# Mutating a minibinder against a Streptomyces DUF5133 protein

The target is a DUF5133 domain-containing protein from Streptomyces: MLMANPATLRNLVKRYESLRSAHARLGTSESSRRLEDVSYTLCVTTGTRTVPDALAAAAARLGAVPSAGPLGTSAGPAEVQLTA

The starting design is a 93-residue minibinder: SPAEELVERVKSVLKQLFEIIPQSYGDKYSEGLDKLAEKMDEAETPEEFLEVLKEIRDYFRELLKENPDFKHVVEFIEDQVKRLERLIEEEKS

A model of the two together, with the target as the first chain:
Amino acid sequence: MLMANPATLRNLVKRYESLRSAHARLGTSESSRRLEDVSYTLCVTTGTRTVPDALAAAAARLGAVPSAGPLGTSAGPAEVQLTA
Amino acid sequence: SPAEELVERVKSVLKQLFEIIPQSYGDKYSEGLDKLAEKMDEAETPEEFLEVLKEIRDYFRELLKENPDFKHVVEFIEDQVKRLERLIEEEKS
Repeated sequence: MLMANPATLRNLVKRYESLRSAHARLGTSESSRRLEDVSYTLCVTTGTRTVPDALAAAAARLGAVPSAGPLGTSAGPAEVQLTA
Repeated sequence: SPAEELVERVKSVLKQLFEIIPQSYGDKYSEGLDKLAEKMDEAETPEEFLEVLKEIRDYFRELLKENPDFKHVVEFIEDQVKRLERLIEEEKS
């Protein structure tokens, strides 16, 4: 997995959260694509296959207790894949 | 087309990774990544992008030999090469 420095990883998580909020509000194909792309980037960067696992890995690298509620995800979270 | 859509999605993810890597590993990769980013922007067809994507794959495979941190980046790119090859072939039919 990439050894992203803490500031870089924090900014990527913030970008994910921003795009998640934007998609929740807009619900468009474009907002979905942007969220999916950043989600994939987050997973590749953290060496994980789902957003909850990626957020947990990011929290661990940042030296924080996993605070992003990674356990609140659906049973059997879907693997992130690019839509085409 | 599905192939064109995949190209845009892969390009988006790769450009984000190309920004992240220098921030974490320093500028030693910046020249190589900048050249690959230019090639991605110059590709006009899915077939042209596939050839660029194979160059990117080979670049990161070399990095992986020296630094295991790039394992998941290589895996991502390898998967997208296979997907794009499949889509291009299906669209010829």

The site combines the target's N-terminal loop, M1 to N5, with a helical surface that includes T8, L12, R15, R33, D37, Y40, T41 and V44. Binder helix 1 runs across both: R9 and S12 meet target D37, L17 and I20 provide hydrophobic contact, and Q23, S24 and Y25 hydrogen-bond to the loop. Binder helix 4 adds F70, V73 and F76 around target L2, Y40 and V44. All structures and binding effects here come from computation, not measurement.

## R83E

This variant is predicted to bind more loosely than the starting design. Binder R83 donates a hydrogen bond to the backbone of target L82, which glutamate cannot replace, and E83 only grazes target A84. Binder R9 also loses its hold on target R33.

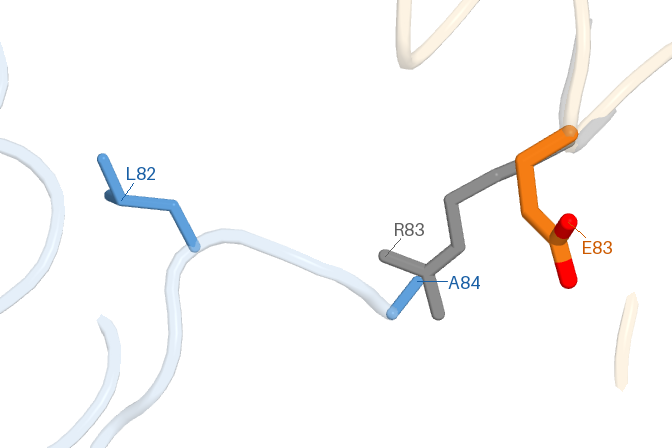
R83E near target L82 and A84, with the old side chain gray, the new one orange and target residues blue. Only one of the repeated predictions is pictured each time, with dashes for its possible hydrogen bonds; a bond that most other predictions lack is treated as absent in the text.

## V73A+Q80M+R83V

The modelled interaction with the target suffers. In binder helix 4, V73 rests against target L2 and V44, whereas alanine hardly reaches V44. Neither M80 nor V83 finds a lasting partner, so lost packing and the missing bond to target L82 may both contribute.

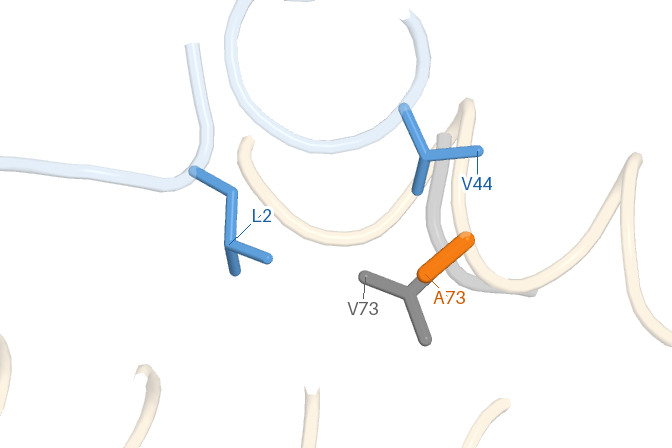
V73A beside target L2 and V44.

## E5Y+S30A+R83E

For binding, this combination is predicted to be beneficial, and it becomes the best design so far. In binder helix 1, Y5 lies against target R33, replacing a salt bridge, while A30 and E83 make no stable target contact. Aromatic rings pair well with arginine, making Y5 a plausible contributor, but alanine could also stabilize binder helix 2. All three mutations carry forward.

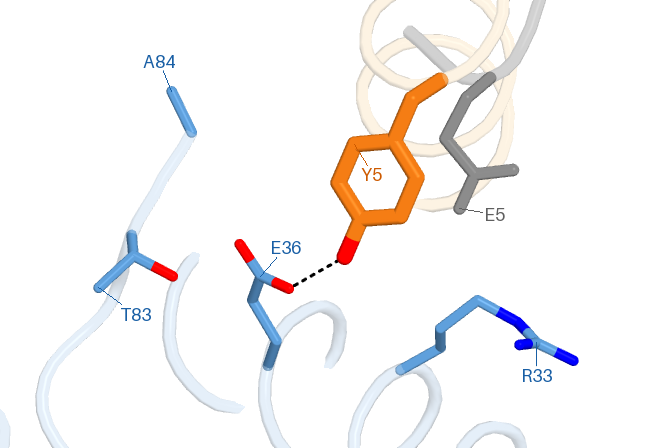
E5Y with target R33, E36, T83 and A84.

## H72D

With H72D added, affinity is expected to increase. This helix 4 position keeps its contact with target G47 and gains a hydrogen bond to the backbone of target M1. The short carboxylate probably helps secure the end of the target loop. H72D joins the best design so far.

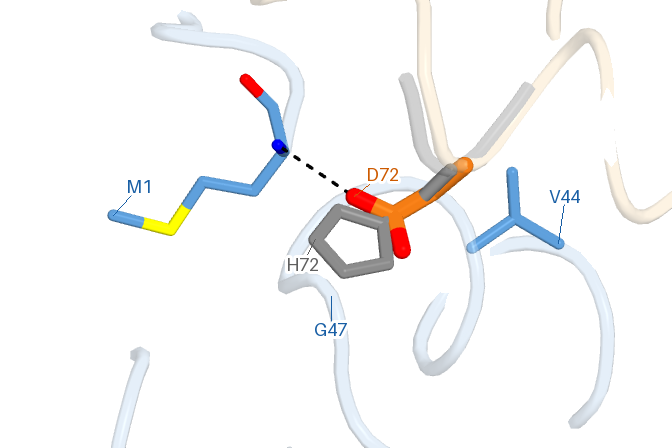
H72D among target M1, V44 and G47.

## E4D+Y5E+V13I

This set is computed to be strongly affinity-reducing. Binder position 5 loses its contact with target R33, I13 adds target Y40 to its contact with D37, and position 4 stays off the interface. Removing the tyrosine may cost packing, and aspartate may weaken helix 1.

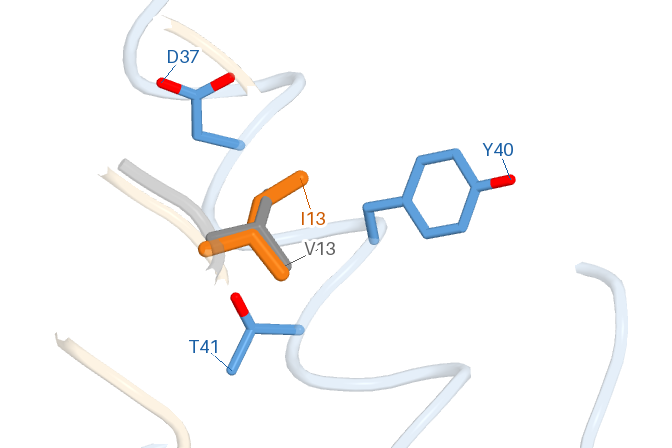
V13I facing target D37, Y40 and T41.

## R9Y+S12K+L17Y

Predicted binding deteriorates sharply against the best design so far. No reliable bound arrangement emerges, so the new contacts are unknown. The mutations remove binder R9's salt bridge and S12's hydrogen bond to target D37, and put a bulky ring where L17 fits against target T41 and V44.

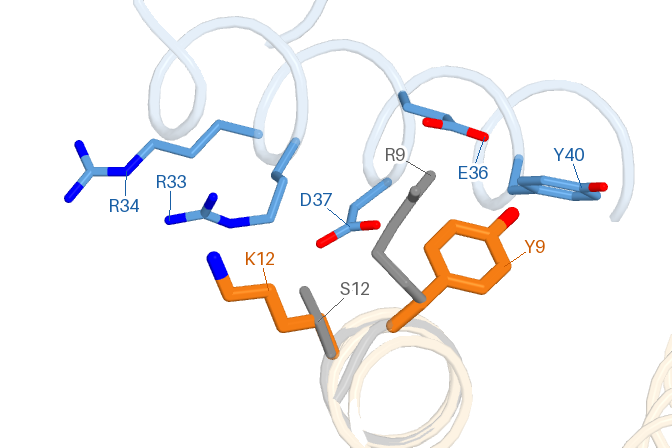
R9Y and S12K overlaid on the earlier design's pose, near target R33, E36, D37 and Y40.

## R9Q+I20S+D69L

The binder is predicted to be far looser than the best design so far, and its placement is uncertain. Glutamine lacks the charge that pairs binder R9 with target D37, and serine lacks the hydrophobic bulk that I20 sets against target T8 and L12. Binder D69 only brushes the target loop beforehand, though its replacement could matter too.

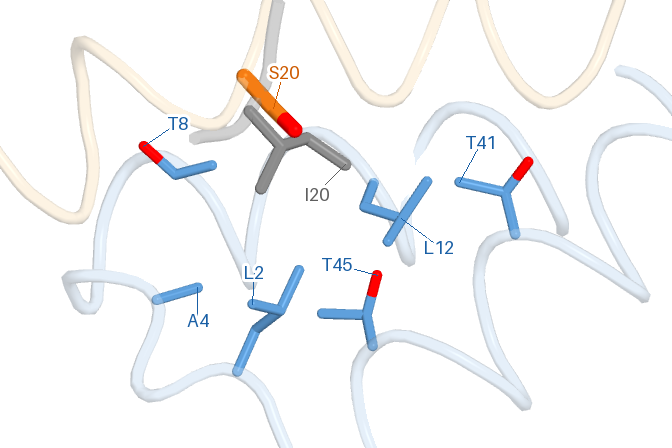
I20S superimposed on the earlier design's pose, with target residues including T8 and L12.

## V13T+F70W+D72L

The computed interaction suffers badly, and there is no dependable pose to inspect. Leucine cannot reproduce binder D72's side-chain hydrogen bond to target M1. Tryptophan may crowd target L2, while threonine makes the binder more polar beside target D37.

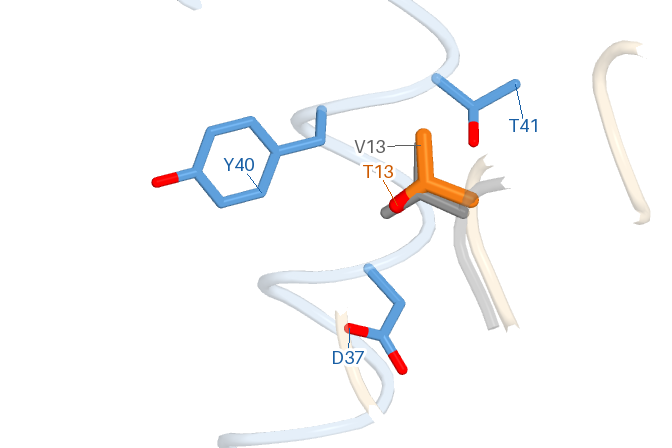
V13T next to target D37, Y40 and T41.

## V13I

On its own, V13I is predicted to be neutral for binding and is not carried forward. Binder I13 keeps target D37 and reaches Y40, with no evident benefit from the added contact. The large loss with E4D+Y5E+V13I therefore probably involves one or both of the other mutations.

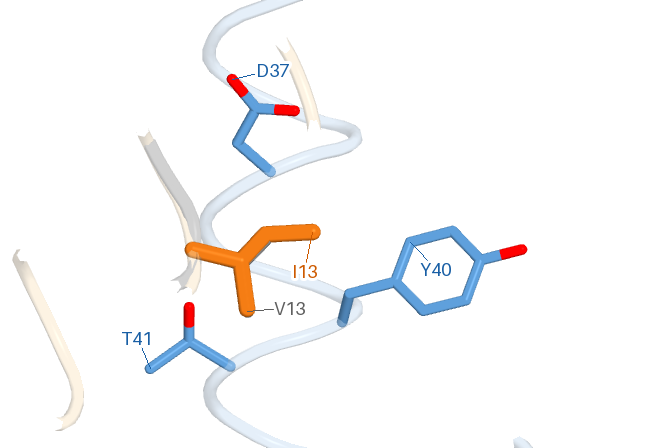
V13I with target D37, Y40 and T41, the old binder laid onto the new pose.

## S24D

With S24D, expected affinity falls steeply. Binder S24 touches target A4 and hydrogen-bonds to the N5 backbone. Aspartate keeps both and adds hydrogen bonds to target N5 and T8, but binder L17 loses target T41, I20 loses L12, and Q23 loses its backbone bond to N5. The new bonds apparently cannot pay for disturbing helix 1 and pulling a charge out of water.

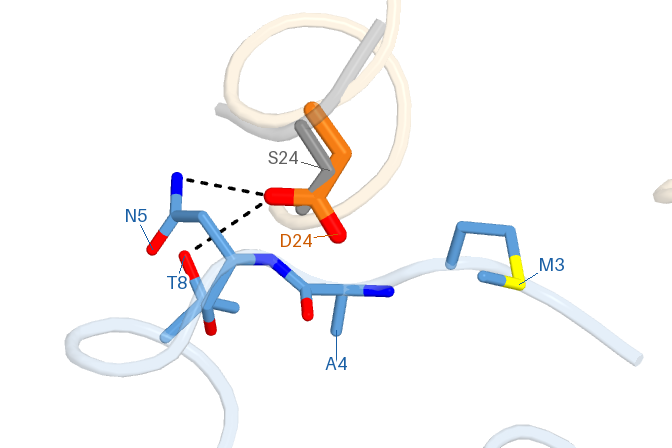
S24D against target M3, A4, N5 and T8.

## V13S+S24V+Y25F

These mutations are modelled as strongly affinity-reducing, and the binder shifts on the target. Without their hydroxyls, binder positions 24 and 25 lose their hydrogen bonds to the backbone of target N5 and M3. V24 moves to target A7, F25 retains L2, and S13 bonds to T41. The lost bonds may help hold helix 1 in register, although V13S could also drive the shift.

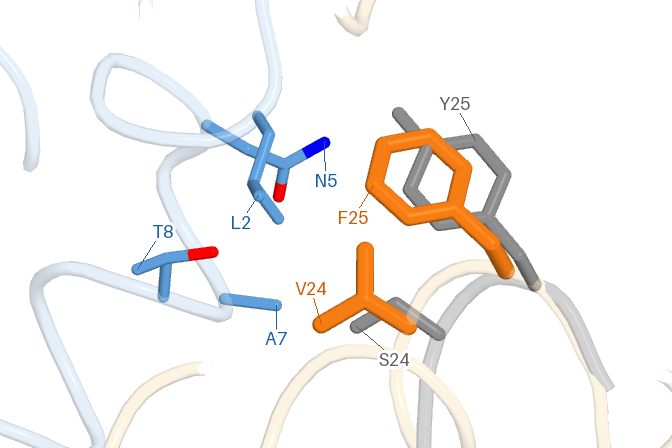
S24V and Y25F near target L2, N5, A7 and T8, with the old binder overlaid on the new pose.

## R9K+I21H+Y25L

Computed binding deteriorates greatly, and the variant cannot be placed with confidence. Lysine keeps the charge of binder R9 but has a different reach and bonding geometry. Histidine brings polarity where I21 meets target L2, and leucine lacks the hydroxyl that links Y25 to target M3.

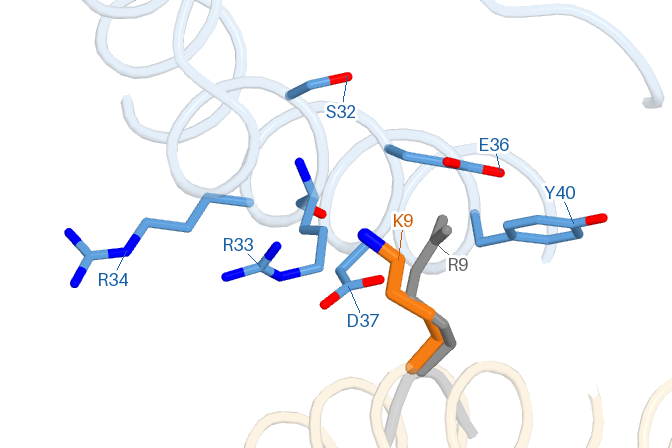
R9K laid onto the earlier design's pose, near target R33, E36, D37 and Y40.

## V13L+Q16V+D72N

This binder is expected to be much looser than the best design so far, with no trustworthy pose. Valine cannot make binder Q16's hydrogen bonds to target R15 and T41, and it suits a helix less well. L13 changes the shape facing target D37, and N72 removes the charge beside target M1. Their effects cannot be separated.

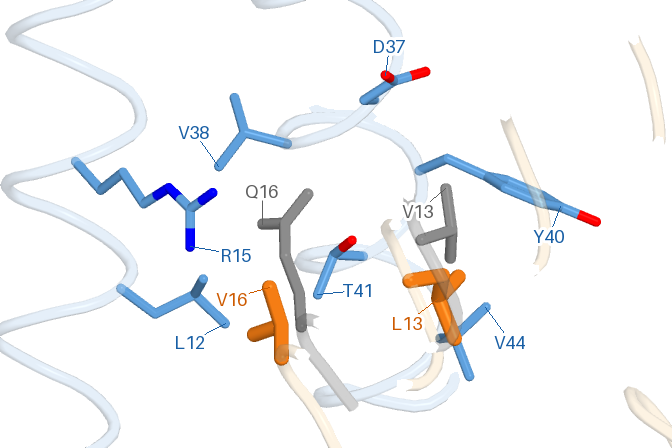
Q16V and V13L with target residues including R15, D37 and T41.

## R9Y

The predicted interaction suffers heavily from this mutation alone. Binder Y9 lies against target E36, D37 and Y40, but the salt bridge to D37 is gone, as is binder V13's contact with that residue. This acidic patch seems to favor arginine's charge over broader aromatic packing, which may partly explain the earlier losses involving R9Y and R9Q.

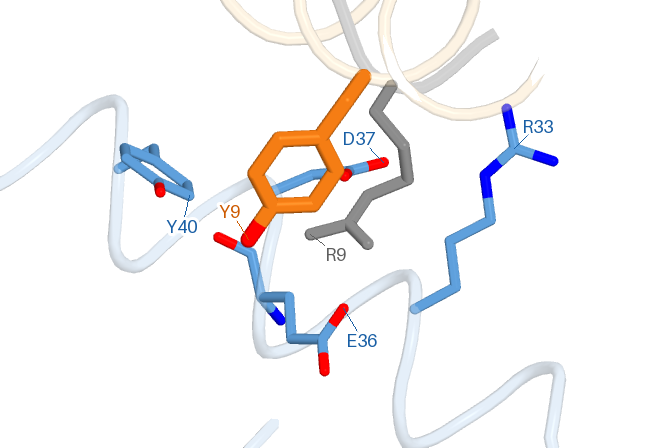
R9Y beside target R33, E36, D37 and Y40.

## V13Y+Q16A+Y25I

For binding, this set is predicted to be highly detrimental, and the bound geometry is unresolved. Alanine and isoleucine remove the groups that bond binder Q16 to target R15 and T41, and Y25 to target M3. Tyrosine may also be too large for position 13.

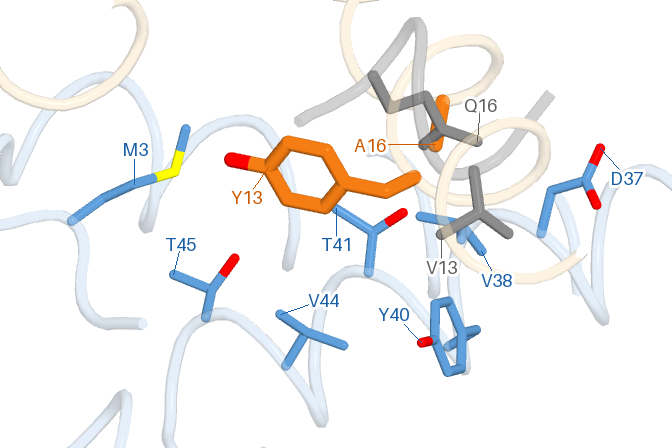
V13Y and Q16A with target residues including D37, Y40 and T41.

## I21F

With I21F, modelled affinity drops sharply. Binder F21 still touches target L2, but S24 loses its contacts with target A4 and N5, and Q16 its hydrogen bond to target T41. The larger ring probably nudges helix 1 away from the loop, so shape appears to matter here as well as hydrophobicity.

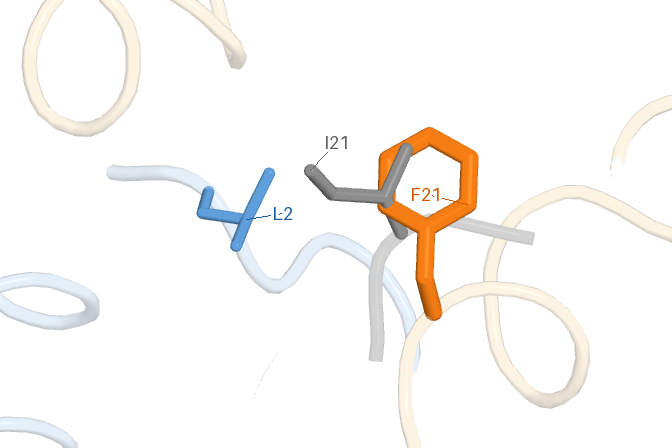
I21F against target L2.

## Y5E+V13I+Q23E

This combination is computed to be affinity-reducing. Binder E5 gives up target R33, and I13 again reaches target Y40. E23 retains the hydrogen bonds to target N5 and T8 but no longer packs against T8. Binder R9 also loses its salt bridge to target D37. Since V13I alone is neutral, the other mutations are the likelier causes.

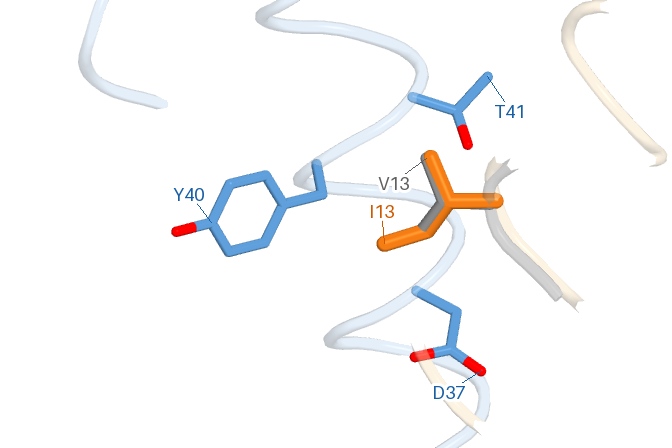
V13I alongside target D37, Y40 and T41.

## F70L

Predicted binding deteriorates severely against the best design so far. In binder helix 4, F70 sits against target L2, which leucine scarcely reaches. Binder V73 loses L2 as well, and Y25 loses its packing and hydrogen bond with target M3. The ring may hold the target loop where both binder helices can engage it.

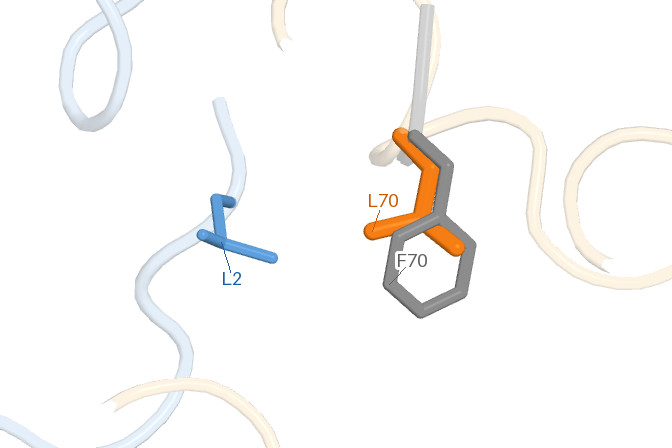
F70L next to target L2.

## Q16Y

This variant is predicted to bind on par with the best design so far and is not kept. Binder Y16 retains the hydrogen bond to target R15 and spreads across R15, D37, V38 and T41. That wider contact may be offset at target T41, which loses its hydrogen bond to position 16 and its packing with binder L17.

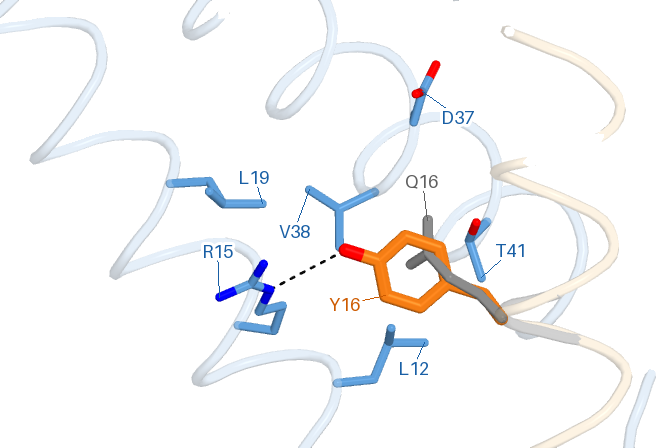
Q16Y near target R15, D37, V38 and T41, with the old binder superimposed on the new pose.

## E5Y+S30A+H72D+R83E: what the target favors

The best design overall carries these four mutations and is predicted to bind far better than the start, with a confidently modelled interface: SPAEYLVERVKSVLKQLFEIIPQSYGDKYAEGLDKLAEKMDEAETPEEFLEVLKEIRDYFRELLKENPDFKDVVEFIEDQVKELERLIEEEKS

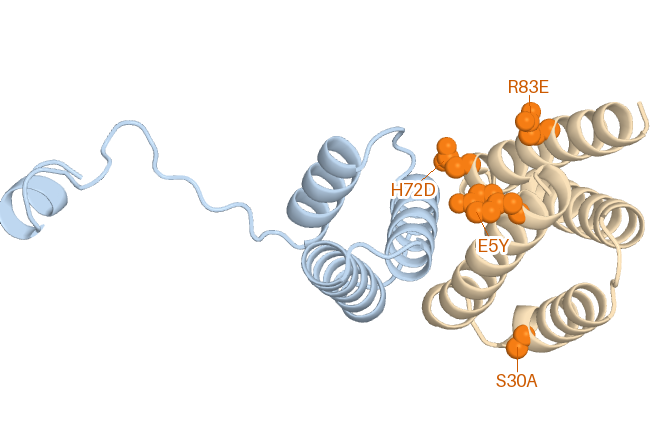
The final complex, with the target pale blue, the binder pale orange and side chains that differ from the start as orange spheres.

The predictions favor a binder that holds both the target's N-terminal loop and the patch around target D37. At the loop, that means isoleucine at binder position 21 and phenylalanine at 70 against target L2, serine at 24 bonding to N5, and aspartate at 72 bonding to M1. Each is supported by a single-mutation comparison. Tyrosine at 25, bonding to target M3, also looks useful, though it changes only in combinations.

On the helical surface, the predictions favor arginine at binder position 9 paired with target D37. The best design also has S12 bonding to D37, aliphatic L17 and I20 covering target T41, V44, T8 and L12, and Y5 against target R33, but none of these is tested alone. Binder position 13 accepts valine or isoleucine, and 16 accepts glutamine or tyrosine.

The changes to avoid, by these predictions, are trading R9 for an aromatic ring, enlarging I21, shrinking F70 and putting a carboxylate at 24. Extra contacts at one position can come at the expense of others, so judge each mutation by what happens across the whole interface.